The starting design is a nanobody modelled against a LysR family transcriptional regulator from a Betaproteobacteria bacterium. Every outcome here is a prediction drawn from computed structures of the complex, and nothing is measured.

Target sequence: MLDLRDLHCFVTVYEVAGFAKAAERLNTVQSNVSARIRRLEMQIGAPLFERLHRSIRPTAKGDTLYRYAKPVLENVSALEVAIKGKNAA

Starting design: EVQLLESGGGLVQPGGSLRLSCAASGRTISNFALAWFRQAPGKERELVSEITSSGDTDYADSVKGRFTISRDNSKNTLYLQMNSLKPEDTAVYYCNALRREGGGAVEYWGQGTLVTVSS

Folding the sequences together gives this model.
């Protein structure tokens, strides 16, 4: 079963186009970001990013995961607002 | 600021072919990841096929070998060639465009085109 924290990490890497940048936004270290992405890739059975010489870009599976994961995370945020009466940050 | 308009749907017999087009306006879509989704009556919308901004493609198992996705960036258009159509391919087909932008992403949907496969 996919982990919501791993999905949040994936969505962040996707949006900021970088593991280091994602680590900064998530207030964590790059090695943790990499480990979470690798765990997702193992569970899915395919890479989610291509690591080219000096850049990363999503694979087709990465684009698919983003399309489905983003609404899930938005619904989790909406759930937290509805129950707690405040925005998740 | 991107408008997507699908066309090419219609009624076709099993075994027939159709070619769907999705014309984009407002912005060039060359840097977008593009996809076709479909939704049959009473069912969830599902991914049919996708093509990355770099041209890599992927397909749902149910359509592999029968459908071909392609893009023509000079015409700002996405295509889906559908061959060997089956009744279970009957659905409204939607064009989708996705791009990373400004530390997030933007996503656009077309209004859909109906494909009916029936004898």
């Amino acid at each position: 079963m996919l982990d919501l924290r791993d999905l949040h990490c994936f969505v962040t890497v996707y949006e900021v186009a970088g593991f280091a940048k994602a680590a900064e936004r998530l207030n964590t270290v790059q090695s943790n970001v990499s480990a979470r992405i690798r765990r997702l890739e193992m569970q899915i059975g395919a890479p989610l990013f291509e690591r080219l010489h000096r850049s990363i870009r999503p694979t087709a599976k990465g684009d698919t995961l983003y399309r489905y994961a983003k609404p899930v995370l938005e619904n989790v945020s909406a759930l937290e607002v509805a129950i707690k009466g405040k925005n998740a940050a | 600021e991107v408008q997507l308009l699908e066309s090419g749907g219609g009624l076709v017999q099993p075994g027939g072919s159709l070619r769907l087009s999705c014309a984009a306006s407002g912005r060039t879509i060359s840097n977008f990841a593009l996809a076709w989704f479909r939704q049959a009556p009473g069912k969830e919308r599902e991914l049919v096929s996708e093509i990355t901004s770099s041209g890599d493609t992927d397909y749902a198992d149910s359509v592999k070998g029968r459908f071909t996705i392609s893009r023509d960036n000079s015409k700002n258009t996405l295509y889906l060639q559908m061959n060997s159509l089956k009744p279970e391919d009957t659905a409204v087909y939607y064009c989708n465009a996705l791009r990373r932008e400004g530390g997030g992403a933007v996503e656009y949907w077309g209004q859909g085109t109906l494909v009916t496969v029936s004898s």

Numbering runs sequentially along each chain, without an antibody scheme. The nanobody sits mainly against the target helix running from Ala60 to Tyr68. On that helix, Arg67 meets the binder's Ala33, Phe37, Glu50, Asn96 and Leu98, while Lys61 pairs with the binder's Asp58. CDR3 reaches across to the target's Tyr14 and Arg25. Each trial modifies the incumbent, the best design so far, beginning with this one.

## Trial 1: positions 35 and 50

With p.Ala35Leu+p.Glu50Gln, computed binding goes down sharply. In the incumbent, Ala35 grazes the target's Arg67, while Glu50 forms a salt bridge with that arginine, hydrogen-bonds to Thr64 and rests on Ala60. Glutamine removes the charge and leucine may crowd the site, but the variant has no reliable pose to show which matters.

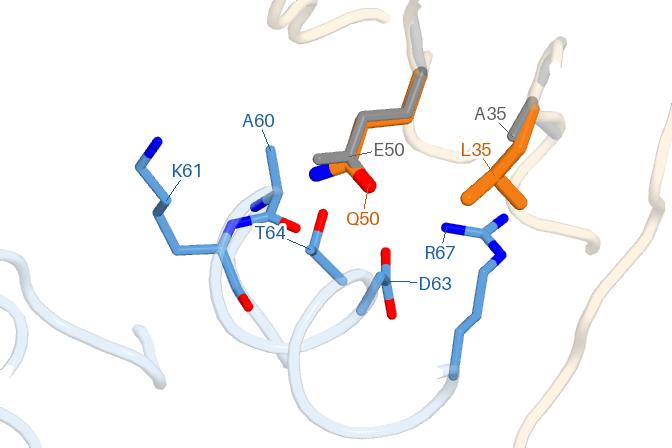
Gln50 and Leu35 are overlaid on the incumbent's pose near target Thr64 and Arg67, with old side chains gray, new ones orange and target residues blue. Only one of the repeated predictions is pictured each time, with dashes for its possible hydrogen bonds; the description keeps to bonds found in a majority of the models.

## Trial 2: positions 50 and 103

The pair p.Glu50Arg+p.Gly103Ser is strongly disfavored by the calculation. No dependable placement emerges. Arginine would bring positive charge beside the target's Arg67, and serine could restrict the CDR3 backbone where Gly103 hydrogen-bonds to the target's Arg25.

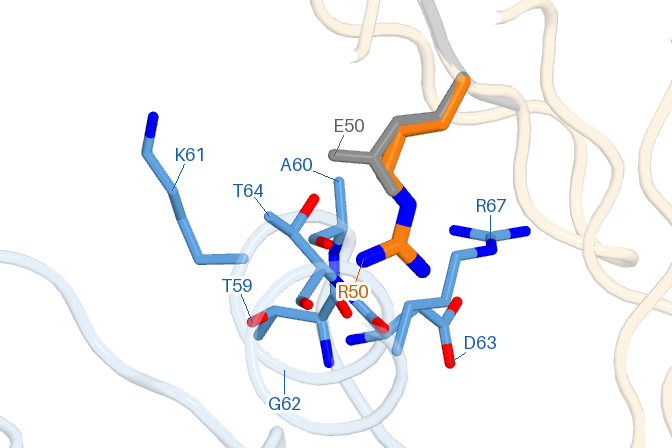
The p.Glu50Arg substitution is overlaid on the incumbent's pose near target Ala60, Thr64 and Arg67.

## Trial 3: positions 33 and 52

The variant p.Ala33Val+p.Thr52Leu ranks far lower. Ala33 of CDR1 lies against the target's Asp63, and Thr52 of CDR2 against Ala60. Both replacements are bulkier and may not fit so near the helix, though the model leaves their positions unresolved.

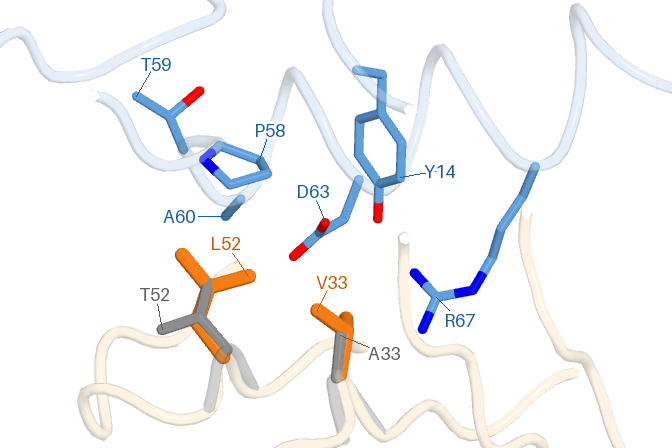
Val33 and Leu52 are overlaid on the incumbent's pose beside target Ala60, Asp63 and Arg67.

## Trial 4: positions 58 and 105

Introducing p.Asp58Ser+p.Ala105Thr is predicted to impair binding greatly. Serine cannot reproduce the salt bridge from CDR2 to the target's Lys61, and threonine adds a branch where Ala105 meets the target's Tyr66. Either could account for the uncertain docking.

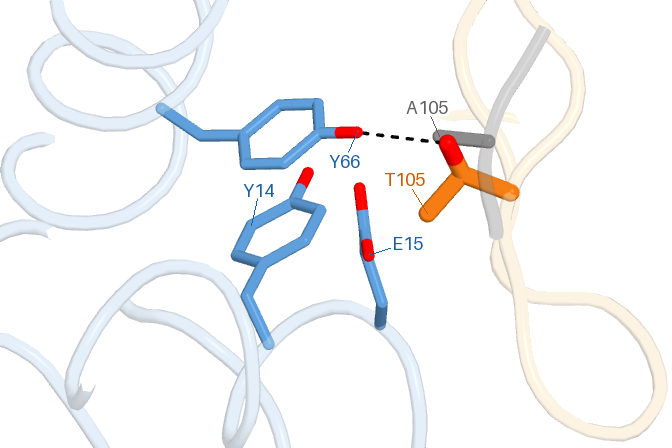
The p.Ala105Thr substitution is shown with target Tyr14, Glu15 and Tyr66.

## Trial 5: positions 33 and 103

The combination p.Ala33Ile+p.Gly103Ala is computed to be highly unfavorable. It yields no trustworthy pose. Both original residues are small and hydrogen-bond through their backbones, to the target's Arg67 and Arg25 respectively, so added bulk may hinder a close approach.

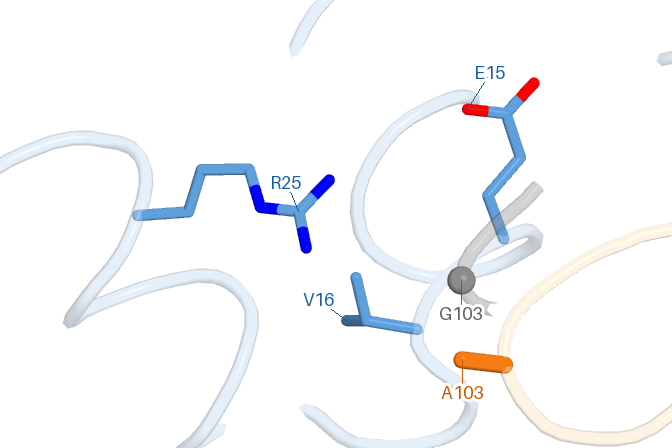
The p.Gly103Ala substitution is shown with target Glu15, Val16 and Arg25.

## Trial 6: positions 33 and 103

For p.Ala33Pro+p.Gly103Asn, computed binding goes down steeply. Pro33 still rests on the target's Asp63 but lacks alanine's backbone hydrogen bond to Arg67. Asn103 only brushes the target's Glu15 and Arg25, and the backbone bond to Arg25 disappears. These losses plausibly explain the decline, though their shares cannot be separated.

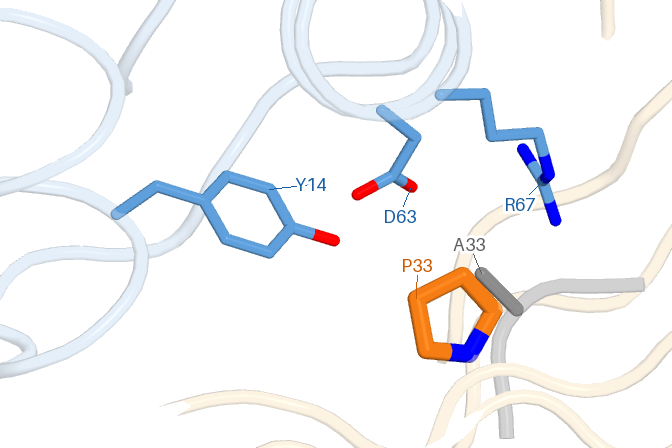
The p.Ala33Pro substitution is shown with target Tyr14, Asp63 and Arg67.

## Trial 7: positions 58 and 100

The calculation heavily disfavors p.Asp58Ser+p.Arg100Leu. In the incumbent, Arg100 of CDR3 lies against the target's Tyr14, Ala17 and Pro58 and hydrogen-bonds to the Tyr14 backbone. Leucine's side chain offers no hydrogen-bond donor, and serine again gives up the charge facing Lys61. The variant cannot be placed reliably.

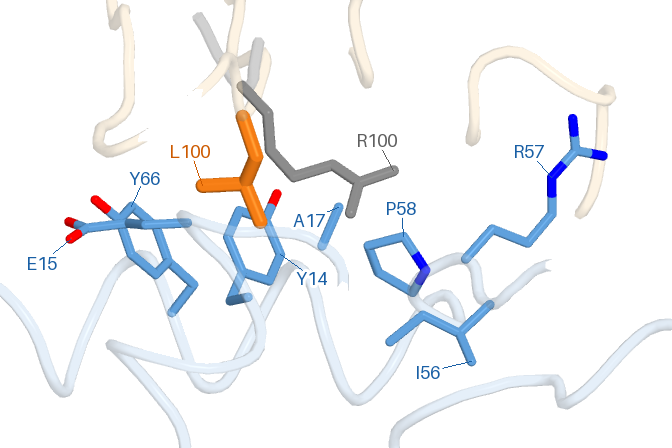
Leu100 is overlaid on the incumbent's pose among target Tyr14, Ala17 and Pro58.

## Trial 8: positions 58 and 100

With p.Asp58Tyr+p.Arg100Ile, the design ranks much lower. Its pose is again unsettled. Tyrosine offers the target's Lys61 no negative charge, and isoleucine lacks arginine's reach and polar tip, so hydrophobic surface appears insufficient at one or both sites.

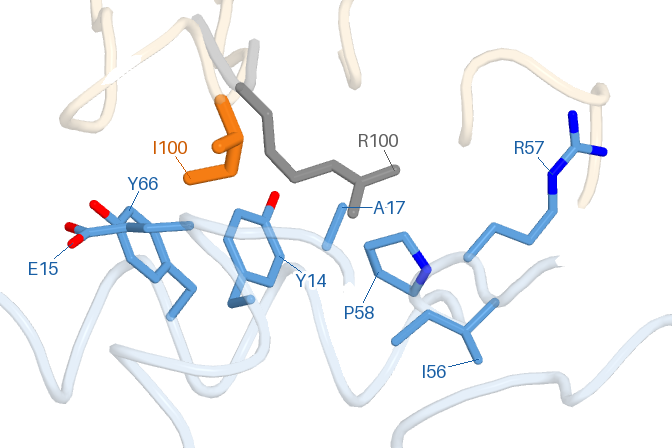
Ile100 is overlaid on the incumbent's pose among target Tyr14, Ala17 and Pro58.

## Trial 9: positions 54 and 58

A large loss of binding is predicted for p.Ser54Pro+p.Asp58Asn. Ser54 only skims the target's Arg57. Asparagine keeps aspartate's size without its charge, which points toward the Lys61 salt bridge, but proline could also distort CDR2, and no firm pose distinguishes these explanations.

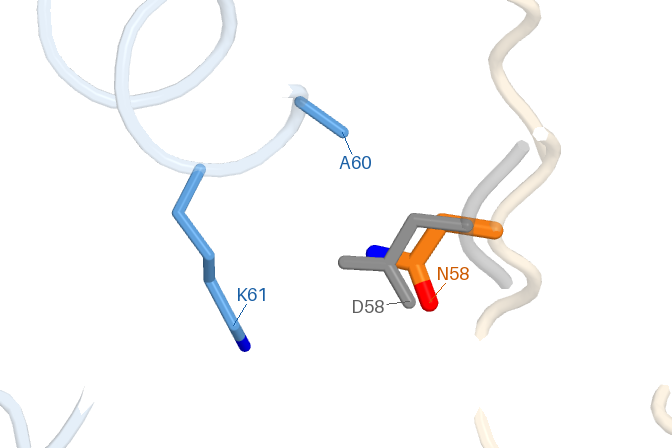
The p.Asp58Asn substitution is shown with target Ala60 and Lys61.

## Trial 10: positions 50 and 58

Combining p.Glu50Arg+p.Asp58Ser is computed to be very unfavorable. The binder gives up the acids that pair with the target's Arg67 and Lys61 and gains a positive charge. Electrostatic mismatch is a reasonable inference, although the model finds no convincing arrangement.

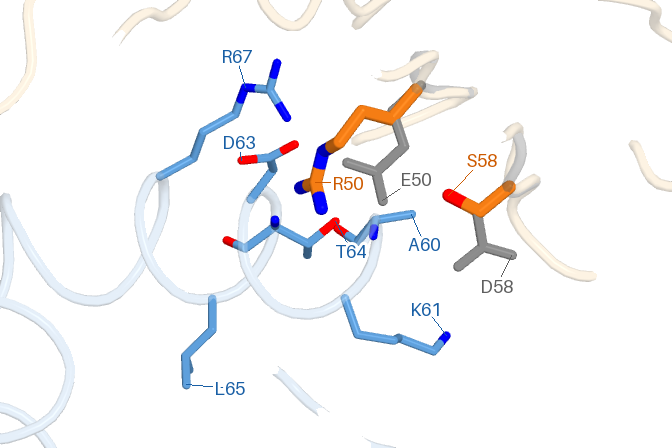
Arg50 and Ser58 are overlaid on the incumbent's pose opposite target Lys61, Thr64 and Arg67.

## Trial 11: positions 58 and 100

The variant p.Asp58Gly+p.Arg100Ser ranks far below the incumbent. Glycine has nothing to offer the target's Lys61, and serine is probably too short to span Tyr14 and Pro58. Small residues at this pair of sites, like the bulkier ones, leave the docking uncertain.

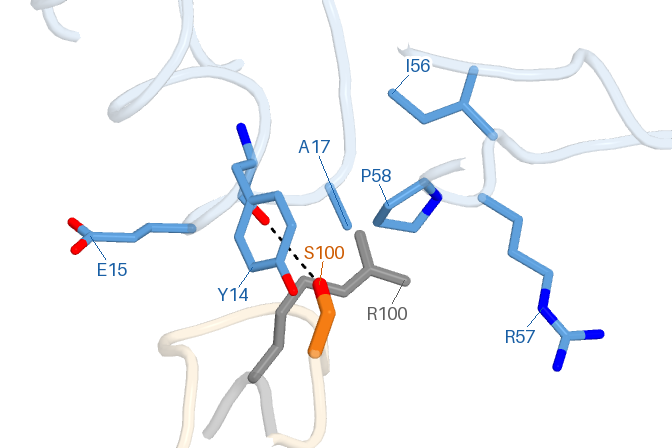
The p.Arg100Ser substitution is shown with target Tyr14, Ala17 and Pro58.

## Trial 12: positions 50 and 56

The pair p.Glu50Asn+p.Asp56Arg is predicted to improve binding. Asn50 gives up the salt bridge to the target's Arg67 and only lightly touches it, Ala60, Asp63 and Thr64, while the binder's Asn96 gains packing against Arg67. In CDR2, Asp56 sits near the like charge of the target's own Glu50. Arg56 turns that encounter into a salt bridge, though it approaches the target's positive Arg57.

Either substitution may contribute, and the salt bridge from binder position 50 appears dispensable in this setting. Both are carried forward in the new incumbent.

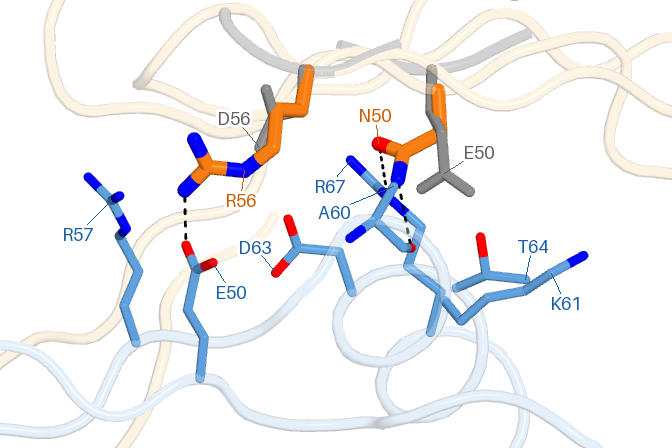
Asn50 and Arg56 are shown with target Glu50, Arg57, Ala60, Thr64 and Arg67.

## Trial 13: positions 56 and 100

Computed binding goes down markedly with p.Arg56Ile+p.Arg100Lys. Isoleucine cannot pair with the target's Glu50. Lysine preserves the charge at position 100 but lacks the flat guanidinium group that may suit the site around Tyr14. With no secure pose, neither can be singled out.

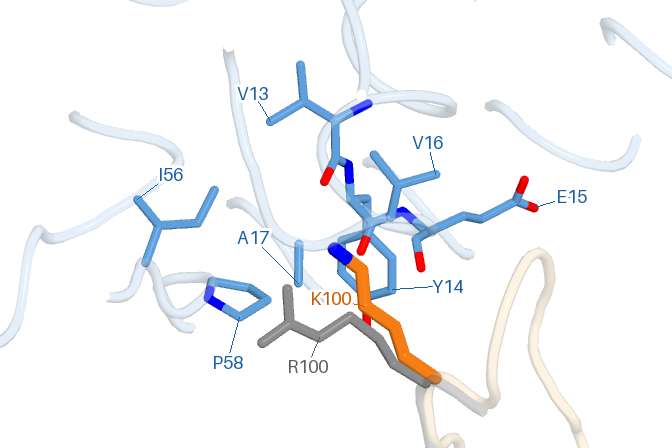
Lys100 is overlaid on the incumbent's pose near target Tyr14, Ala17 and Pro58.

## Trial 14: positions 56 and 99

The variant p.Arg56Asp+p.Arg99Leu is favored by the calculation. The restored Asp56 again lies near the target's negative Glu50, but it now hydrogen-bonds to the backbone of Ala60, and the positive charge beside Arg57 is gone. The salt bridge from position 56 is therefore apparently unnecessary too.

Neither arginine nor leucine at position 99 makes lasting contact with the target. Its neighbors shift, however: Leu98 gains packing on the target's Tyr14, and Arg100 leaves Ala17. An indirect effect on CDR3 is possible, but the contacts do not establish it. This variant becomes the incumbent, retaining Asn50.

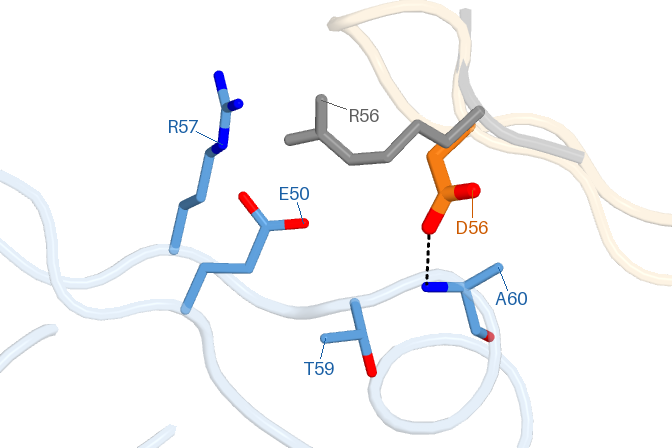
The p.Arg56Asp substitution is shown with target Glu50, Arg57, Thr59 and Ala60.

## Trial 15: positions 54 and 58

The calculation strongly disfavors p.Ser54Ile+p.Asp58Thr. Ile54 settles against the target's Arg57, which serine only skims. Thr58 rests on the target's Ala60, giving up aspartate's packing and salt bridge with Lys61, and Asn50 shifts its hydrogen bond from the target's Thr64 to Arg67. The new packing seemingly fails to make up for the lost ion pair.

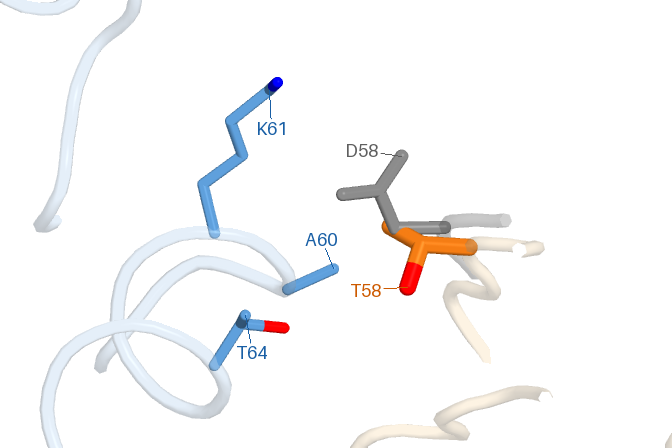
The p.Asp58Thr substitution is shown with target Ala60, Lys61 and Thr64.

## Trial 16: positions 34 and 105

With p.Leu34Val+p.Ala105Gly, the design ranks much lower. Position 34 in CDR1 grazes the target's Arg67 both before and after. Glycine removes the methyl group lying against the target's Tyr66, and the outcome is unfavorable despite a new salt bridge between the binder's Glu107 and Arg67. Lost packing may be responsible, although valine could also disturb the binder's own fold.

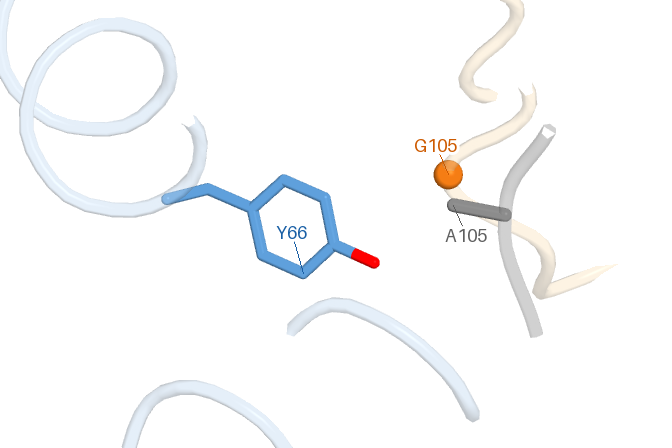
The p.Ala105Gly substitution is shown with target Tyr66.

## The resulting design

The best design overall comes from trial 14 and differs from the start by p.Glu50Asn+p.Arg99Leu. It ranks far higher than the start, with moderate confidence in the modelled interface. No variant isolates either substitution.

Final design: EVQLLESGGGLVQPGGSLRLSCAASGRTISNFALAWFRQAPGKERELVSNITSSGDTDYADSVKGRFTISRDNSKNTLYLQMNSLKPEDTAVYYCNALLREGGGAVEYWGQGTLVTVSS

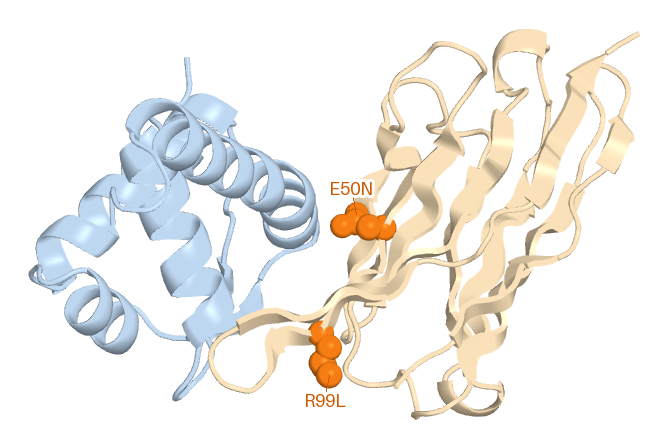
The whole final complex has the target in pale blue, the binder in pale orange and the side chains differing from the start as orange spheres.

## What the predictions favor

Along the target's Ala60 to Tyr68 helix, the predictions favor a close fit with polar anchors. Binder Ala33 stays small against Asp63 and bonds through its backbone to Arg67, which also meets Phe37, Asn96 and Leu98. Leu47 covers Thr64 and Tyr68, and Thr52 rests on Ala60. A short, neutral Asn50 hydrogen-bonds to Thr64 and the Ala60 backbone, which Asp56 also engages. Position 58 appears to need an acid facing Lys61.

In CDR3, the favored arrangement has Arg100 at the target's Tyr14 and Pro58, Gly103 presenting its backbone to Arg25, and nonpolar Leu98 and Ala105 against Tyr66. Leucine is accommodated at position 99, outside the contact surface.

The calculations argue against enlarging positions 33 and 103, placing arginine at 50, removing the charge at 58, or replacing Arg100 or Ala105. Because every trial pairs its substitutions, these cautions are inferences from recurring patterns.